Researcher: The target is a bacterial PIN domain-containing protein: MIWFYLDPSAWVKRYAAEPGSEVMDALWEAFTRGQGRAFCGWLGFSELVWVLQRWRNRRGQDEEAFRTVYWQFRQDCQQVVWCSLSWQQVQASVSWIVRYNLNATDALHLQLALEQASLGNGEVWLVSSDRRLVRAARSESLKSLDPEYCVIDTVKEIFG

The starting nanobody, numbered sequentially along its chain, is: EVQLVESGGGLVQAGGSLRLSCAASGFSIKHRMAYWYRQAPGKEREWVAAIINANIIVYADSVKGRFTISRDNSKNTVYLQMNSLKPEDTAVYYCNVADFYADDGDGDYWGQGTQVTVSS

Structure prediction before any mutation:
Amino acid sequence: MIWFYLDPSAWVKRYAAEPGSEVMDALWEAFTRGQGRAFCGWLGFSELVWVLQRWRNRRGQDEEAFRTVYWQFRQDCQQVVWCSLSWQQVQASVSWIVRYNLNATDALHLQLALEQASLGNGEVWLVSSDRRLVRAARSESLKSLDPEYCVIDTVKEIFG
Amino acid sequence: EVQLVESGGGLVQAGGSLRLSCAASGFSIKHRMAYWYRQAPGKEREWVAAIINANIIVYADSVKGRFTISRDNSKNTVYLQMNSLKPEDTAVYYCNVADFYADDGDGDYWGQGTQVTVSS
């Protein structure tokens, strides 16, 4: 089993035309076919909603576009394995703040991804375009995929 | 010079078809969202269609099933195929290409518009 922790900085590319959007689309197609498993902490849900709401506010246009994008986001959420946060996990994430100077939410994302990797029941990838988070993950020997710095064939090779 | 230029507008009879083009120069439409808006005389500009990304394409209810937005990154061009045109589709049509995080005037590009007139 290959697990993919979806950091909001990469996940958002599913809903926006940005560098790496093609890679994220390919990854989500793989999830839909049952190839690999996406997972994320519940804080990521709130973070994505915040990003989409900010986009909605900047456009100030037809509510239908926002509704369609939000509906797609909610459909995608049904394919995600969601992780609850415990006080113990919050405490453990402090190390990543102190060692890598991560903000609070990035440290929590890293902690959740590392814990899944420590279970030893499959390969775990952090999917993120946040350079500081990617660097911290690699320093902790966690595989990472930055969709801005790879191509669609990279996704196929992971499964290959 | 940074530019978006619409073309393909004109006069057409009700039930007819037109294909609008929006050619970008001085910047790339790749990795940007693409939109069409229109403005009829005496009305506010309204959204018509959007390409948010390759898998999320959205239309206003008034044009669903009749209009198709598309893009060709190799030609740096956005299109609007308009079929089954009605007199109420008469408007100036504007192309907009924008970064997801764009603010006014930064990463938000607008064309000058092209007139579409649908006669009965």
């Amino acid at each position: 089993m290959i697990w993919f922790y979806l950091d909001p900085s990469a996940w958002v590319k599913r809903y926006a035309a940005e560098p790496g959007s093609e890679v994220m689309d390919a990854l989500w197609e793989a999830f839909t076919r049952g190839q690999g498993r996406a997972f994320c902490g519940w804080l990521g849900f709130s973070e994505l909603v915040w990003v989409l709401q900010r986009w909605r506010n900047r456009r100030g246009q037809d509510e239908e576009a926002f509704r369609t994008v939000y509906w797609q986001f909610r459909q995608d959420c049904q394919q995600v394995v969601w992780c609850s946060l415990s006080w113990q996990q919050v405490q453990a994430s402090v190390s990543w703040i102190v060692r890598y100077n991560l903000n609070a939410t990035d440290a929590l994302h890293l902690q959740l991804a590392l814990e899944q990797a420590s279970l030893g029941n499959g390969e775990v990838w952090l999917v993120s375009s946040d350079r500081r988070l990617v660097r911290a993950a690699r320093s902790e020997s966690l595989k990472s995929l930055d969709p801005e710095y790879c191509v669609i064939d990279t996704v196929k090779e992971i499964f290959g | 010079e940074v530019q978006l230029v619409e073309s393909g507008g004109g006069l057409v009879q009700a039930g007819g078809s037109l294909r609008l083009s929006c050619a970008a120069s001085g910047f790339s439409i790749k990795h940007r969202m693409a939109y069409w808006y229109r403005q009829a005389p005496g009305k506010e500009r309204e959204w018509v269609a959007a390409i948010i990304n390759a898998n999320i394409i959205v239309y206003a209810d008034s044009v669903k099933g009749r209009f198709t937005i598309s893009r060709d990154n190799s030609k740096n061009t956005v299109y609007l195929q308009m079929n089954s045109l009605k007199p109420e589709d008469t408007a100036v049509y504007y192309c907009n290409v924008a970064d997801f995080y764009a603010d006014d005037g930064d990463g938000d590009y607008w064309g000058q518009g092209t007139q579409v007139t649908v006669s009965s």

Modeller: All structures and binding outcomes here are predicted, not measured.

Researcher: The first candidate combines N55T in CDR2 with Y101R in CDR3. How does it fare?

Modeller: It ranks better than the start and becomes the running best. The binder's Tyr101 only grazes the target, whereas Arg101 forms a salt bridge with target Glu18, despite lying near the target's positive Lys13. Thr55 gives up Asn55's hydrogen bond to target Asp25, and binder Asp61 loses a backbone hydrogen bond to target Glu64. The salt bridge plausibly outweighs these losses, though neither mutation is tested alone.

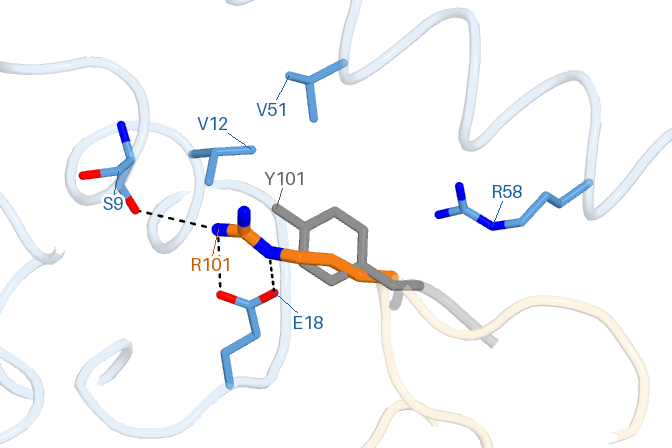
Y101R, with the old side chain gray, the new one orange, and target residues including Val12, Glu18 and Arg58 blue. Each close-up shows one of several predicted models, with close polar atoms joined by dashes; some don't hold up in repeat predictions, and the text doesn't count them.

Researcher: What about N53L in CDR2 with D108G in CDR3?

Modeller: That pair ranks far worse, so the running best stays. The binder's Asn53 hydrogen-bonds to the backbone of target Arg14, while Asp108 only brushes target Arg59. The candidate has no reliable predicted placement, but leucine's side chain cannot make that hydrogen bond, which makes it the likelier cause.

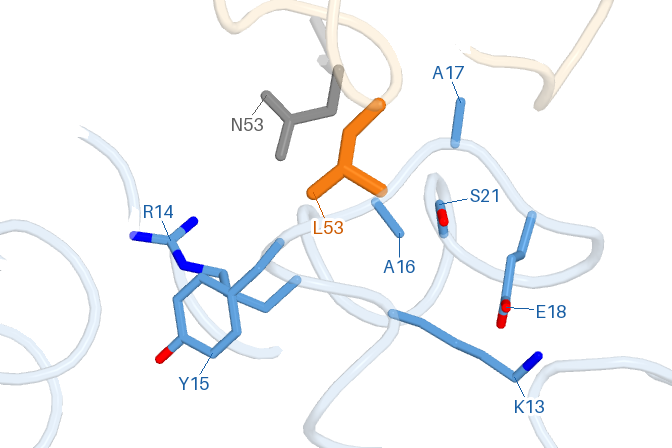
N53L laid onto the earlier design's pose, near target Arg14, Tyr15 and Ala16.

Researcher: And Y35I in CDR1 together with N96E in CDR3?

Modeller: It comes out far behind in the prediction and is dropped. The binder's Tyr35 rests against target Arg59, and Asn96 hydrogen-bonds to the same arginine. Glutamate might seem a natural partner for it, yet no dependable binding arrangement emerges. Shape may matter more here than added charge.

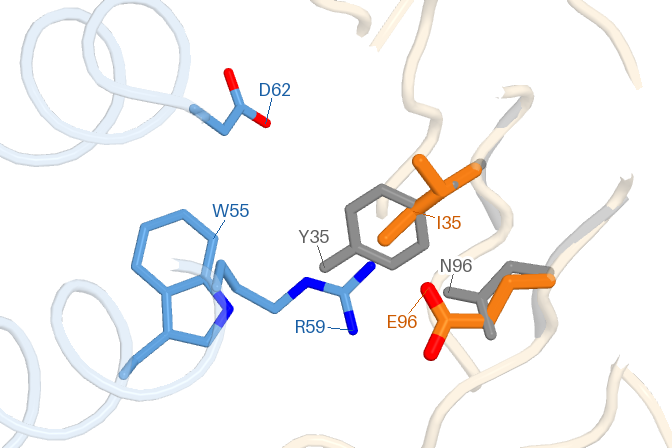
Y35I and N96E laid onto the earlier design's pose, with target Trp55, Arg59 and Asp62.

Researcher: Suppose those positions take Y35F and N96T instead.

Modeller: This is also a far poorer predicted binder than the running best, with no trustworthy pose. Phenylalanine keeps the ring but lacks the hydroxyl, and threonine is polar but shorter than asparagine. I infer that holding target Arg59 takes precisely placed polar groups, though either mutation could be responsible.

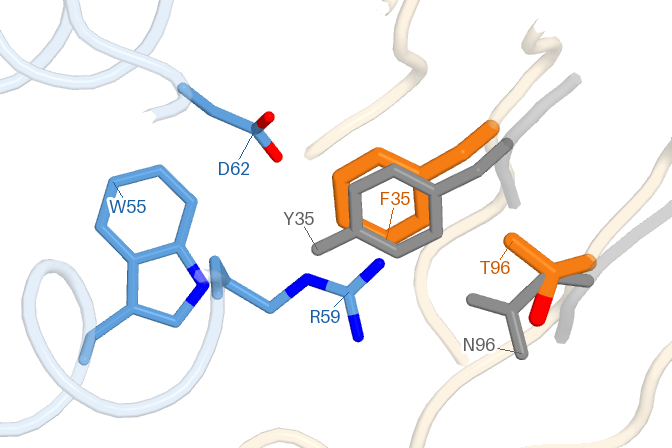
Y35F and N96T beside target Trp55, Arg59 and Asp62.

Researcher: How do R32Q in CDR1 and I52L in CDR2 do?

Modeller: They rank far worse and are not kept. Binder position 32 only skims target Ala17 either way. Leu52 retains Ile52's backbone hydrogen bond with Ala17 and its packing on target Trp55, but loses target Val69. Other contacts rearrange, with binder Trp47 leaving target Glu64 and meeting Gln61. Leucine's different branching may fit less well, but these modest shifts hardly explain so large a drop.

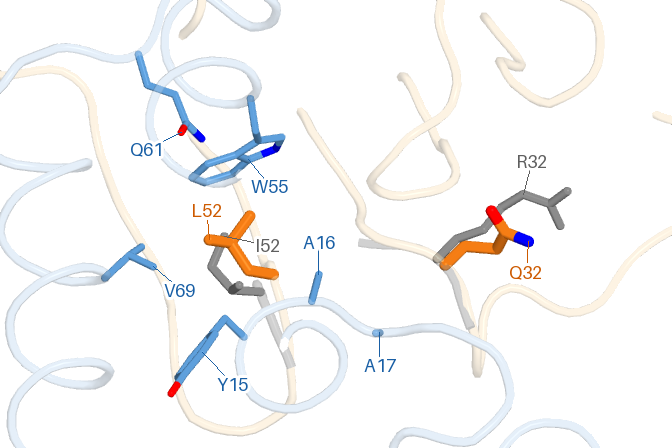
I52L and R32Q, with target residues including Ala17, Trp55 and Val69.

Researcher: What does I56Q in CDR2 do alone?

Modeller: It is predicted to weaken binding greatly, so isoleucine stays. The binder's Ile56 lies against target Val69 and Gln72, and with glutamine the nanobody cannot be placed with confidence. A polar amide probably suits this patch less than a compact hydrocarbon does.

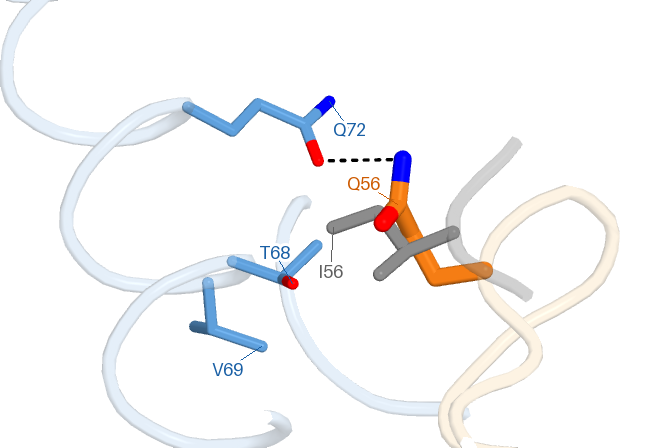
I56Q near target Thr68, Val69 and Gln72.

Researcher: What happens with F100Y and R101V, both in CDR3?

Modeller: The candidate ranks far worse and is set aside, its pose uncertain. The binder's Phe100 nestles among target Val12, Ala16, Glu18, Val51 and Trp55, a largely nonpolar setting where a hydroxyl could be costly to bury. Valine also cannot replace Arg101's salt bridge to Glu18. Both may contribute.

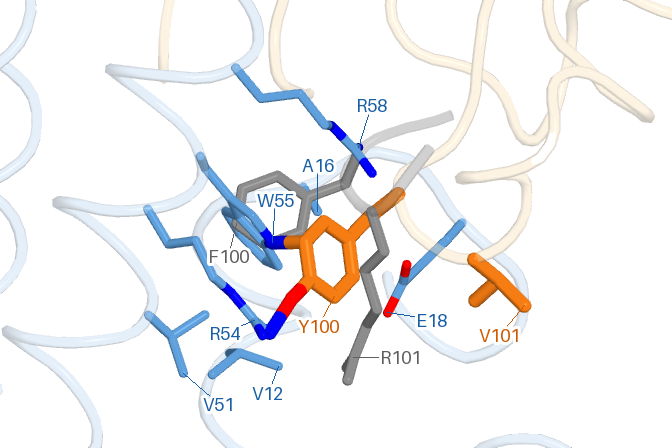
F100Y and R101V among target residues including Val12, Glu18, Val51 and Trp55.

Researcher: And R32K by itself, in CDR1?

Modeller: It comes out ahead in the prediction and becomes the running best. Lysine keeps the positive charge and, like arginine, scarcely meets target Ala17. Binder Asp61 regains its backbone hydrogen bond to target Glu64, but the local contacts do not explain the gain.

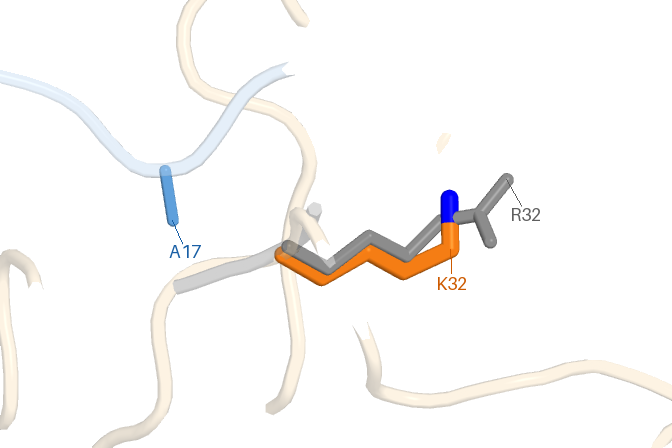
R32K beside target Ala17.

Researcher: How about I52H in CDR2 paired with F100Y in CDR3?

Modeller: That is a far poorer predicted binder, and neither mutation is kept. The binder's Ile52 and Phe100 both press against target Trp55, and both replacements add polarity there. With no reliable pose, I can only infer that this surface prefers nonpolar partners. Tyr100 again has a companion, so its own effect is unresolved.

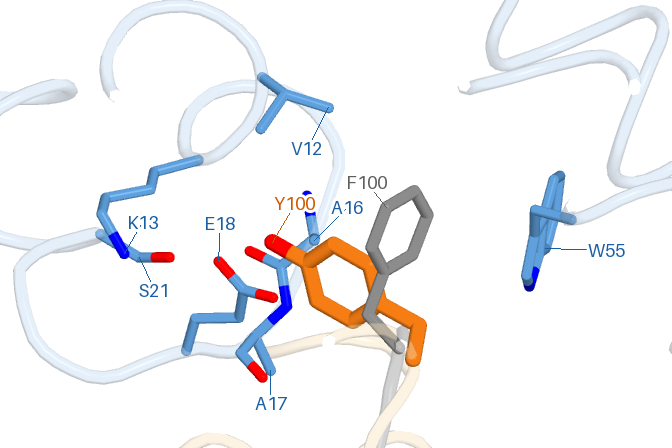
F100Y laid onto the earlier design's pose, near target Val12, Ala16 and Trp55.

Researcher: What does the prediction make of I56F in CDR2?

Modeller: It ranks worse, leaving the running best unchanged. Phe56 keeps isoleucine's contacts with target Val69 and Gln72 and adds Tyr15, but binder Asp61 loses its backbone bond to target Glu64. The larger ring may shift how the nanobody sits, so touching more residues need not mean fitting better.

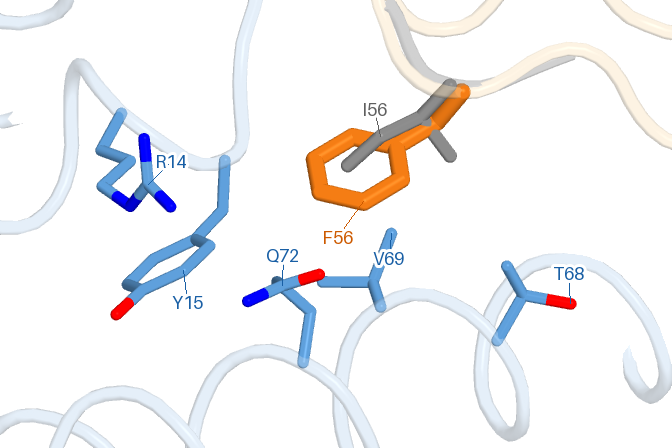
I56F with target residues including Tyr15, Val69 and Gln72.

Researcher: What comes of T55R in CDR2 plus D108N in CDR3?

Modeller: The pair is predicted to strengthen binding and joins the running best. Where Thr55 has no consistent contact, Arg55 forms a salt bridge with target Asp25 and lies along target Arg14, hydrogen-bonding to its backbone despite their like charges. Binder Asn53 gains a bond to the backbone of target Ala16, and binder Arg101 is no longer close to target Lys13. Position 108 only brushes target Arg59 before and after, so Arg55 is the likelier contributor, though it is not isolated here.

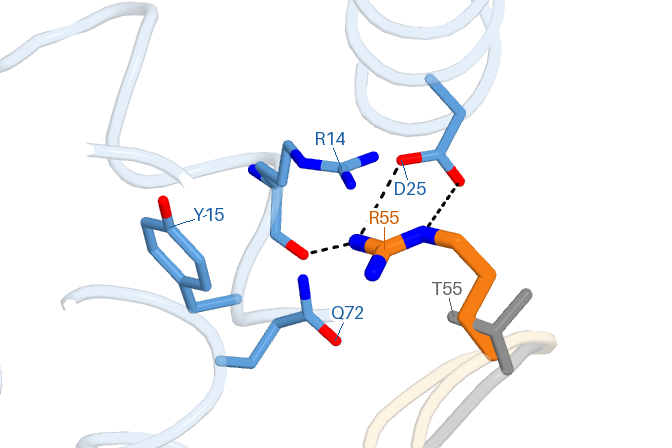
T55R near target Arg14, Tyr15, Asp25 and Gln72.

Researcher: And N53P with Y59F, both in CDR2?

Modeller: They come out far behind in the prediction and are dropped, with no convincing pose. Proline cannot supply Asn53's hydrogen bonds to the target backbone at Arg14 and Ala16, and it may distort the loop. The binder's Tyr59 only grazes target Glu64, so I suspect the proline more.

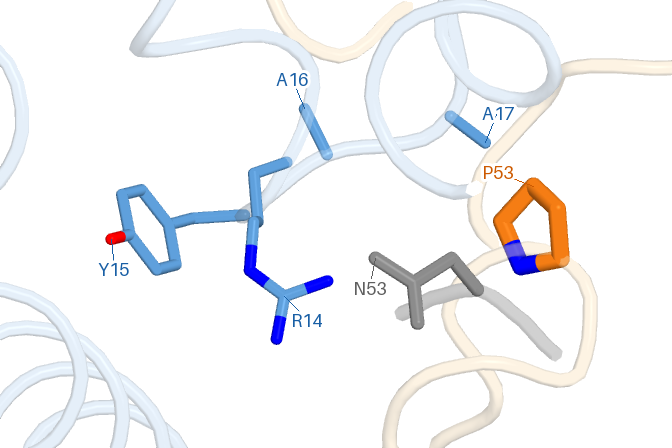
N53P laid onto the earlier design's pose, beside target Arg14, Tyr15, Ala16 and Ala17.

Researcher: Where does H31I in CDR1 with R101L in CDR3 land?

Modeller: It ranks worse than the running best. The binder's His31 hydrogen-bonds to target Glu22 and rests on Glu18 and Pro19, whereas Ile31 makes only glancing contact. Leu101 trades the Glu18 salt bridge for packing on target Arg54 and Trp55 and a backbone bond to Arg58. Other contacts shift too, but the gains apparently do not repay the loss of polar partners for those glutamates.

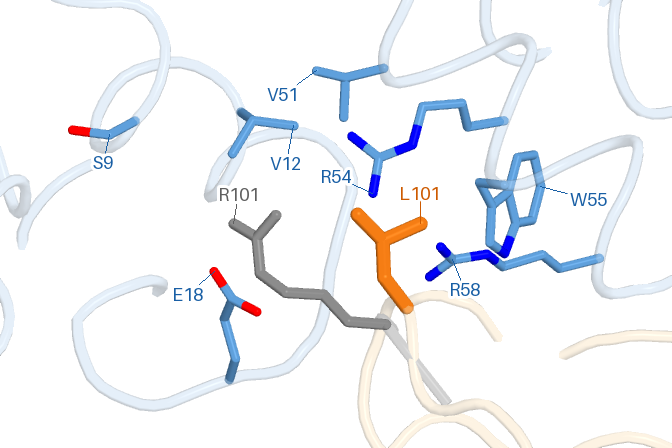
R101L with target residues including Glu18, Arg54, Trp55 and Arg58.

Researcher: What about A102Y in CDR3?

Modeller: It ranks about the same, and alanine stays. The binder's Ala102 already hydrogen-bonds to target Arg58 through its backbone. Tyr102 bonds to that arginine's backbone and adds packing against it, with no evident benefit from the extra bulk.

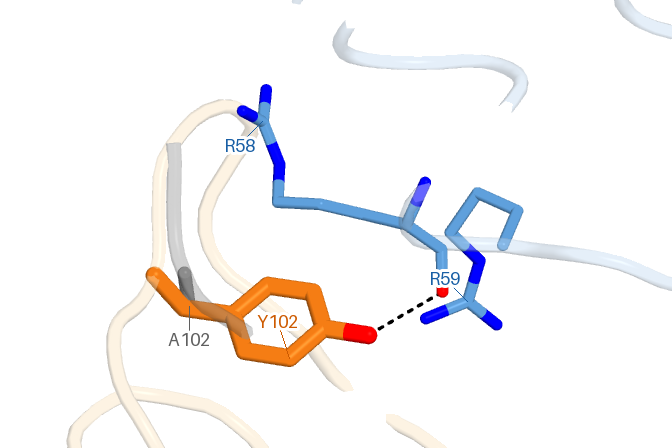
A102Y beside target Arg58 and Arg59.

Researcher: How does Y35Q in CDR1 fare alone?

Modeller: It is predicted to weaken binding and is not kept. In the running best, Tyr35 both packs against and hydrogen-bonds to target Arg59, while Gln35 merely skims target Gln61. Hydrogen bonds also vanish from binder His31, Tyr37 and Ile52 to target Glu22, Arg59 and Ala17, respectively. The tyrosine seems to help seat the wider interface.

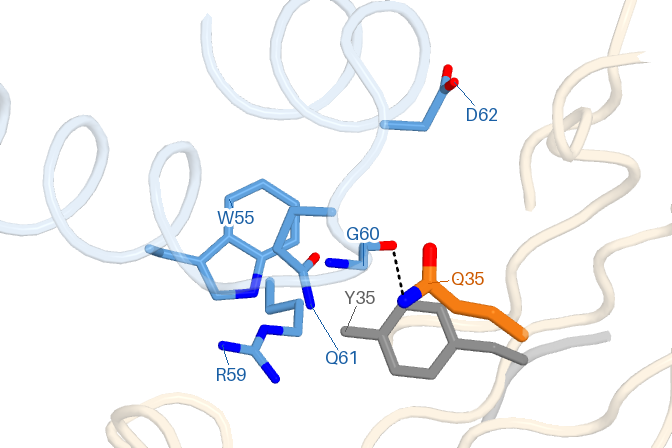
Y35Q near target Trp55, Arg59 and Gln61.

Researcher: And R55I in CDR2?

Modeller: That makes a poorer predicted binder, so arginine stays. Ile55 still touches target Asp25 but loses the salt bridge and the bond to target Arg14's backbone. Binder Asn53 also loses its bond to target Ala16. This single mutation suggests that arginine's polar interactions matter beyond filling space.

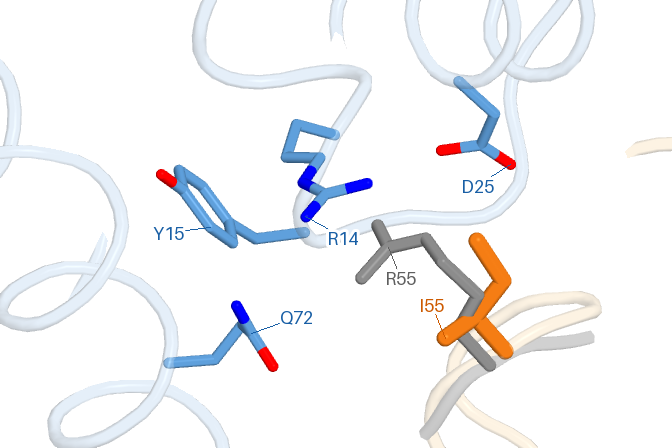
R55I with target Arg14, Tyr15, Asp25 and Gln72.

Researcher: What does V58I in CDR2 change?

Modeller: It comes out roughly level in the prediction, and valine is retained. The binder's Val58 touches target Glu64, Ala65 and Thr68, and Ile58 keeps the latter two. Among other shifts, binder Ile52 exchanges target Val69 for Tyr15. The gains and losses appear to cancel.

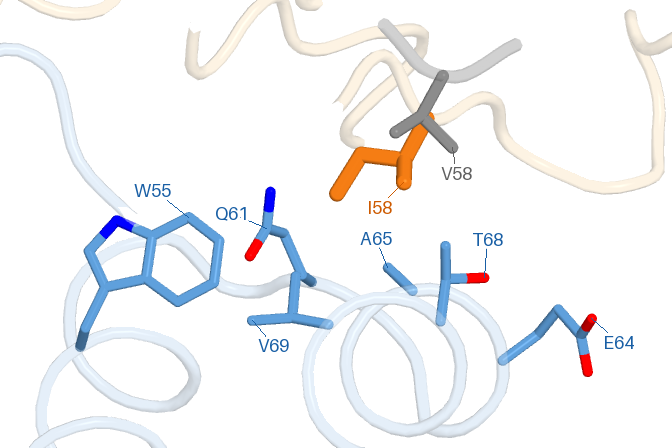
V58I near target Glu64, Ala65 and Thr68.

Researcher: How do I52Y and I56S do together in CDR2?

Modeller: They rank worse and are not carried forward. Tyr52 keeps target Trp55, adds Tyr15 and hydrogen-bonds to Gln61, but loses Ile52's contact with target Val69 and its backbone bond with Ala17. Ser56 only grazes the target where Ile56 packs on Tyr15, Val69 and Gln72. Binder Lys64 gains a salt bridge to target Glu64, which apparently does not make up for the losses.

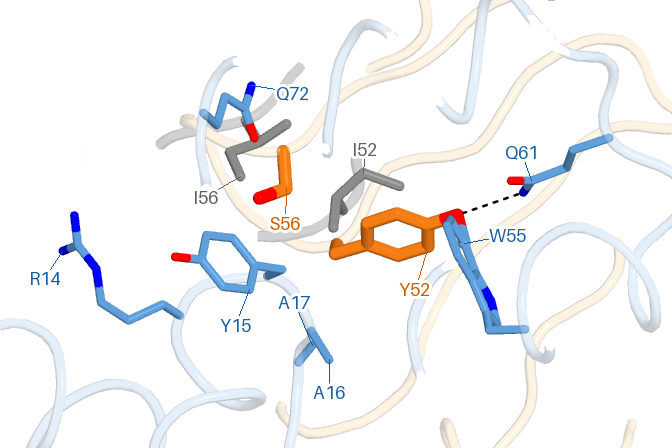
I52Y and I56S with target residues including Tyr15, Trp55, Gln61 and Gln72.

Researcher: Which design is best overall?

Modeller: The one carrying R32K, N55R, Y101R and D108N relative to the start. It ranks far better than the starting nanobody, and its interface is confidently predicted. Its sequence is: EVQLVESGGGLVQAGGSLRLSCAASGFSIKHKMAYWYRQAPGKEREWVAAIINARIIVYADSVKGRFTISRDNSKNTVYLQMNSLKPEDTAVYYCNVADFRADDGDGNYWGQGTQVTVSS

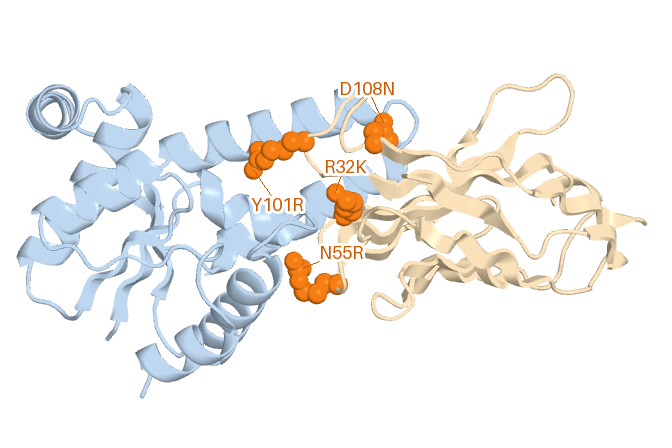
The whole final complex, with the target pale blue, the binder pale orange and side chains that differ from the start as orange spheres.

Researcher: So what does this target want from a binder?

Modeller: The predictions favor nonpolar packing supported by well-placed polar groups. The binder's Phe100 and Ile52 cover target Trp55 and its hydrophobic neighbours, while Ile56 meets target Tyr15, Val69 and Gln72. Arginines at binder positions 55 and 101 pair with target Asp25 and Glu18, and binder His31 hydrogen-bonds to target Glu22. The binder's Asn53 bonds to the target backbone, and its Tyr35, Tyr37 and Asn96 hold target Arg59. Lysine is favored over arginine at binder position 32 for unclear reasons, while positions 58 and 102 tolerate isoleucine and tyrosine, respectively.

Single mutations in the binder argue against glutamine or phenylalanine at 56, glutamine at 35 and isoleucine at 55. With less certainty, since the evidence comes from pairs, the predictions also favor leaving Ile52 alone, keeping a hydroxyl off Phe100, retaining the asparagines at 53 and 96, and avoiding nonpolar replacements for His31 and Arg101.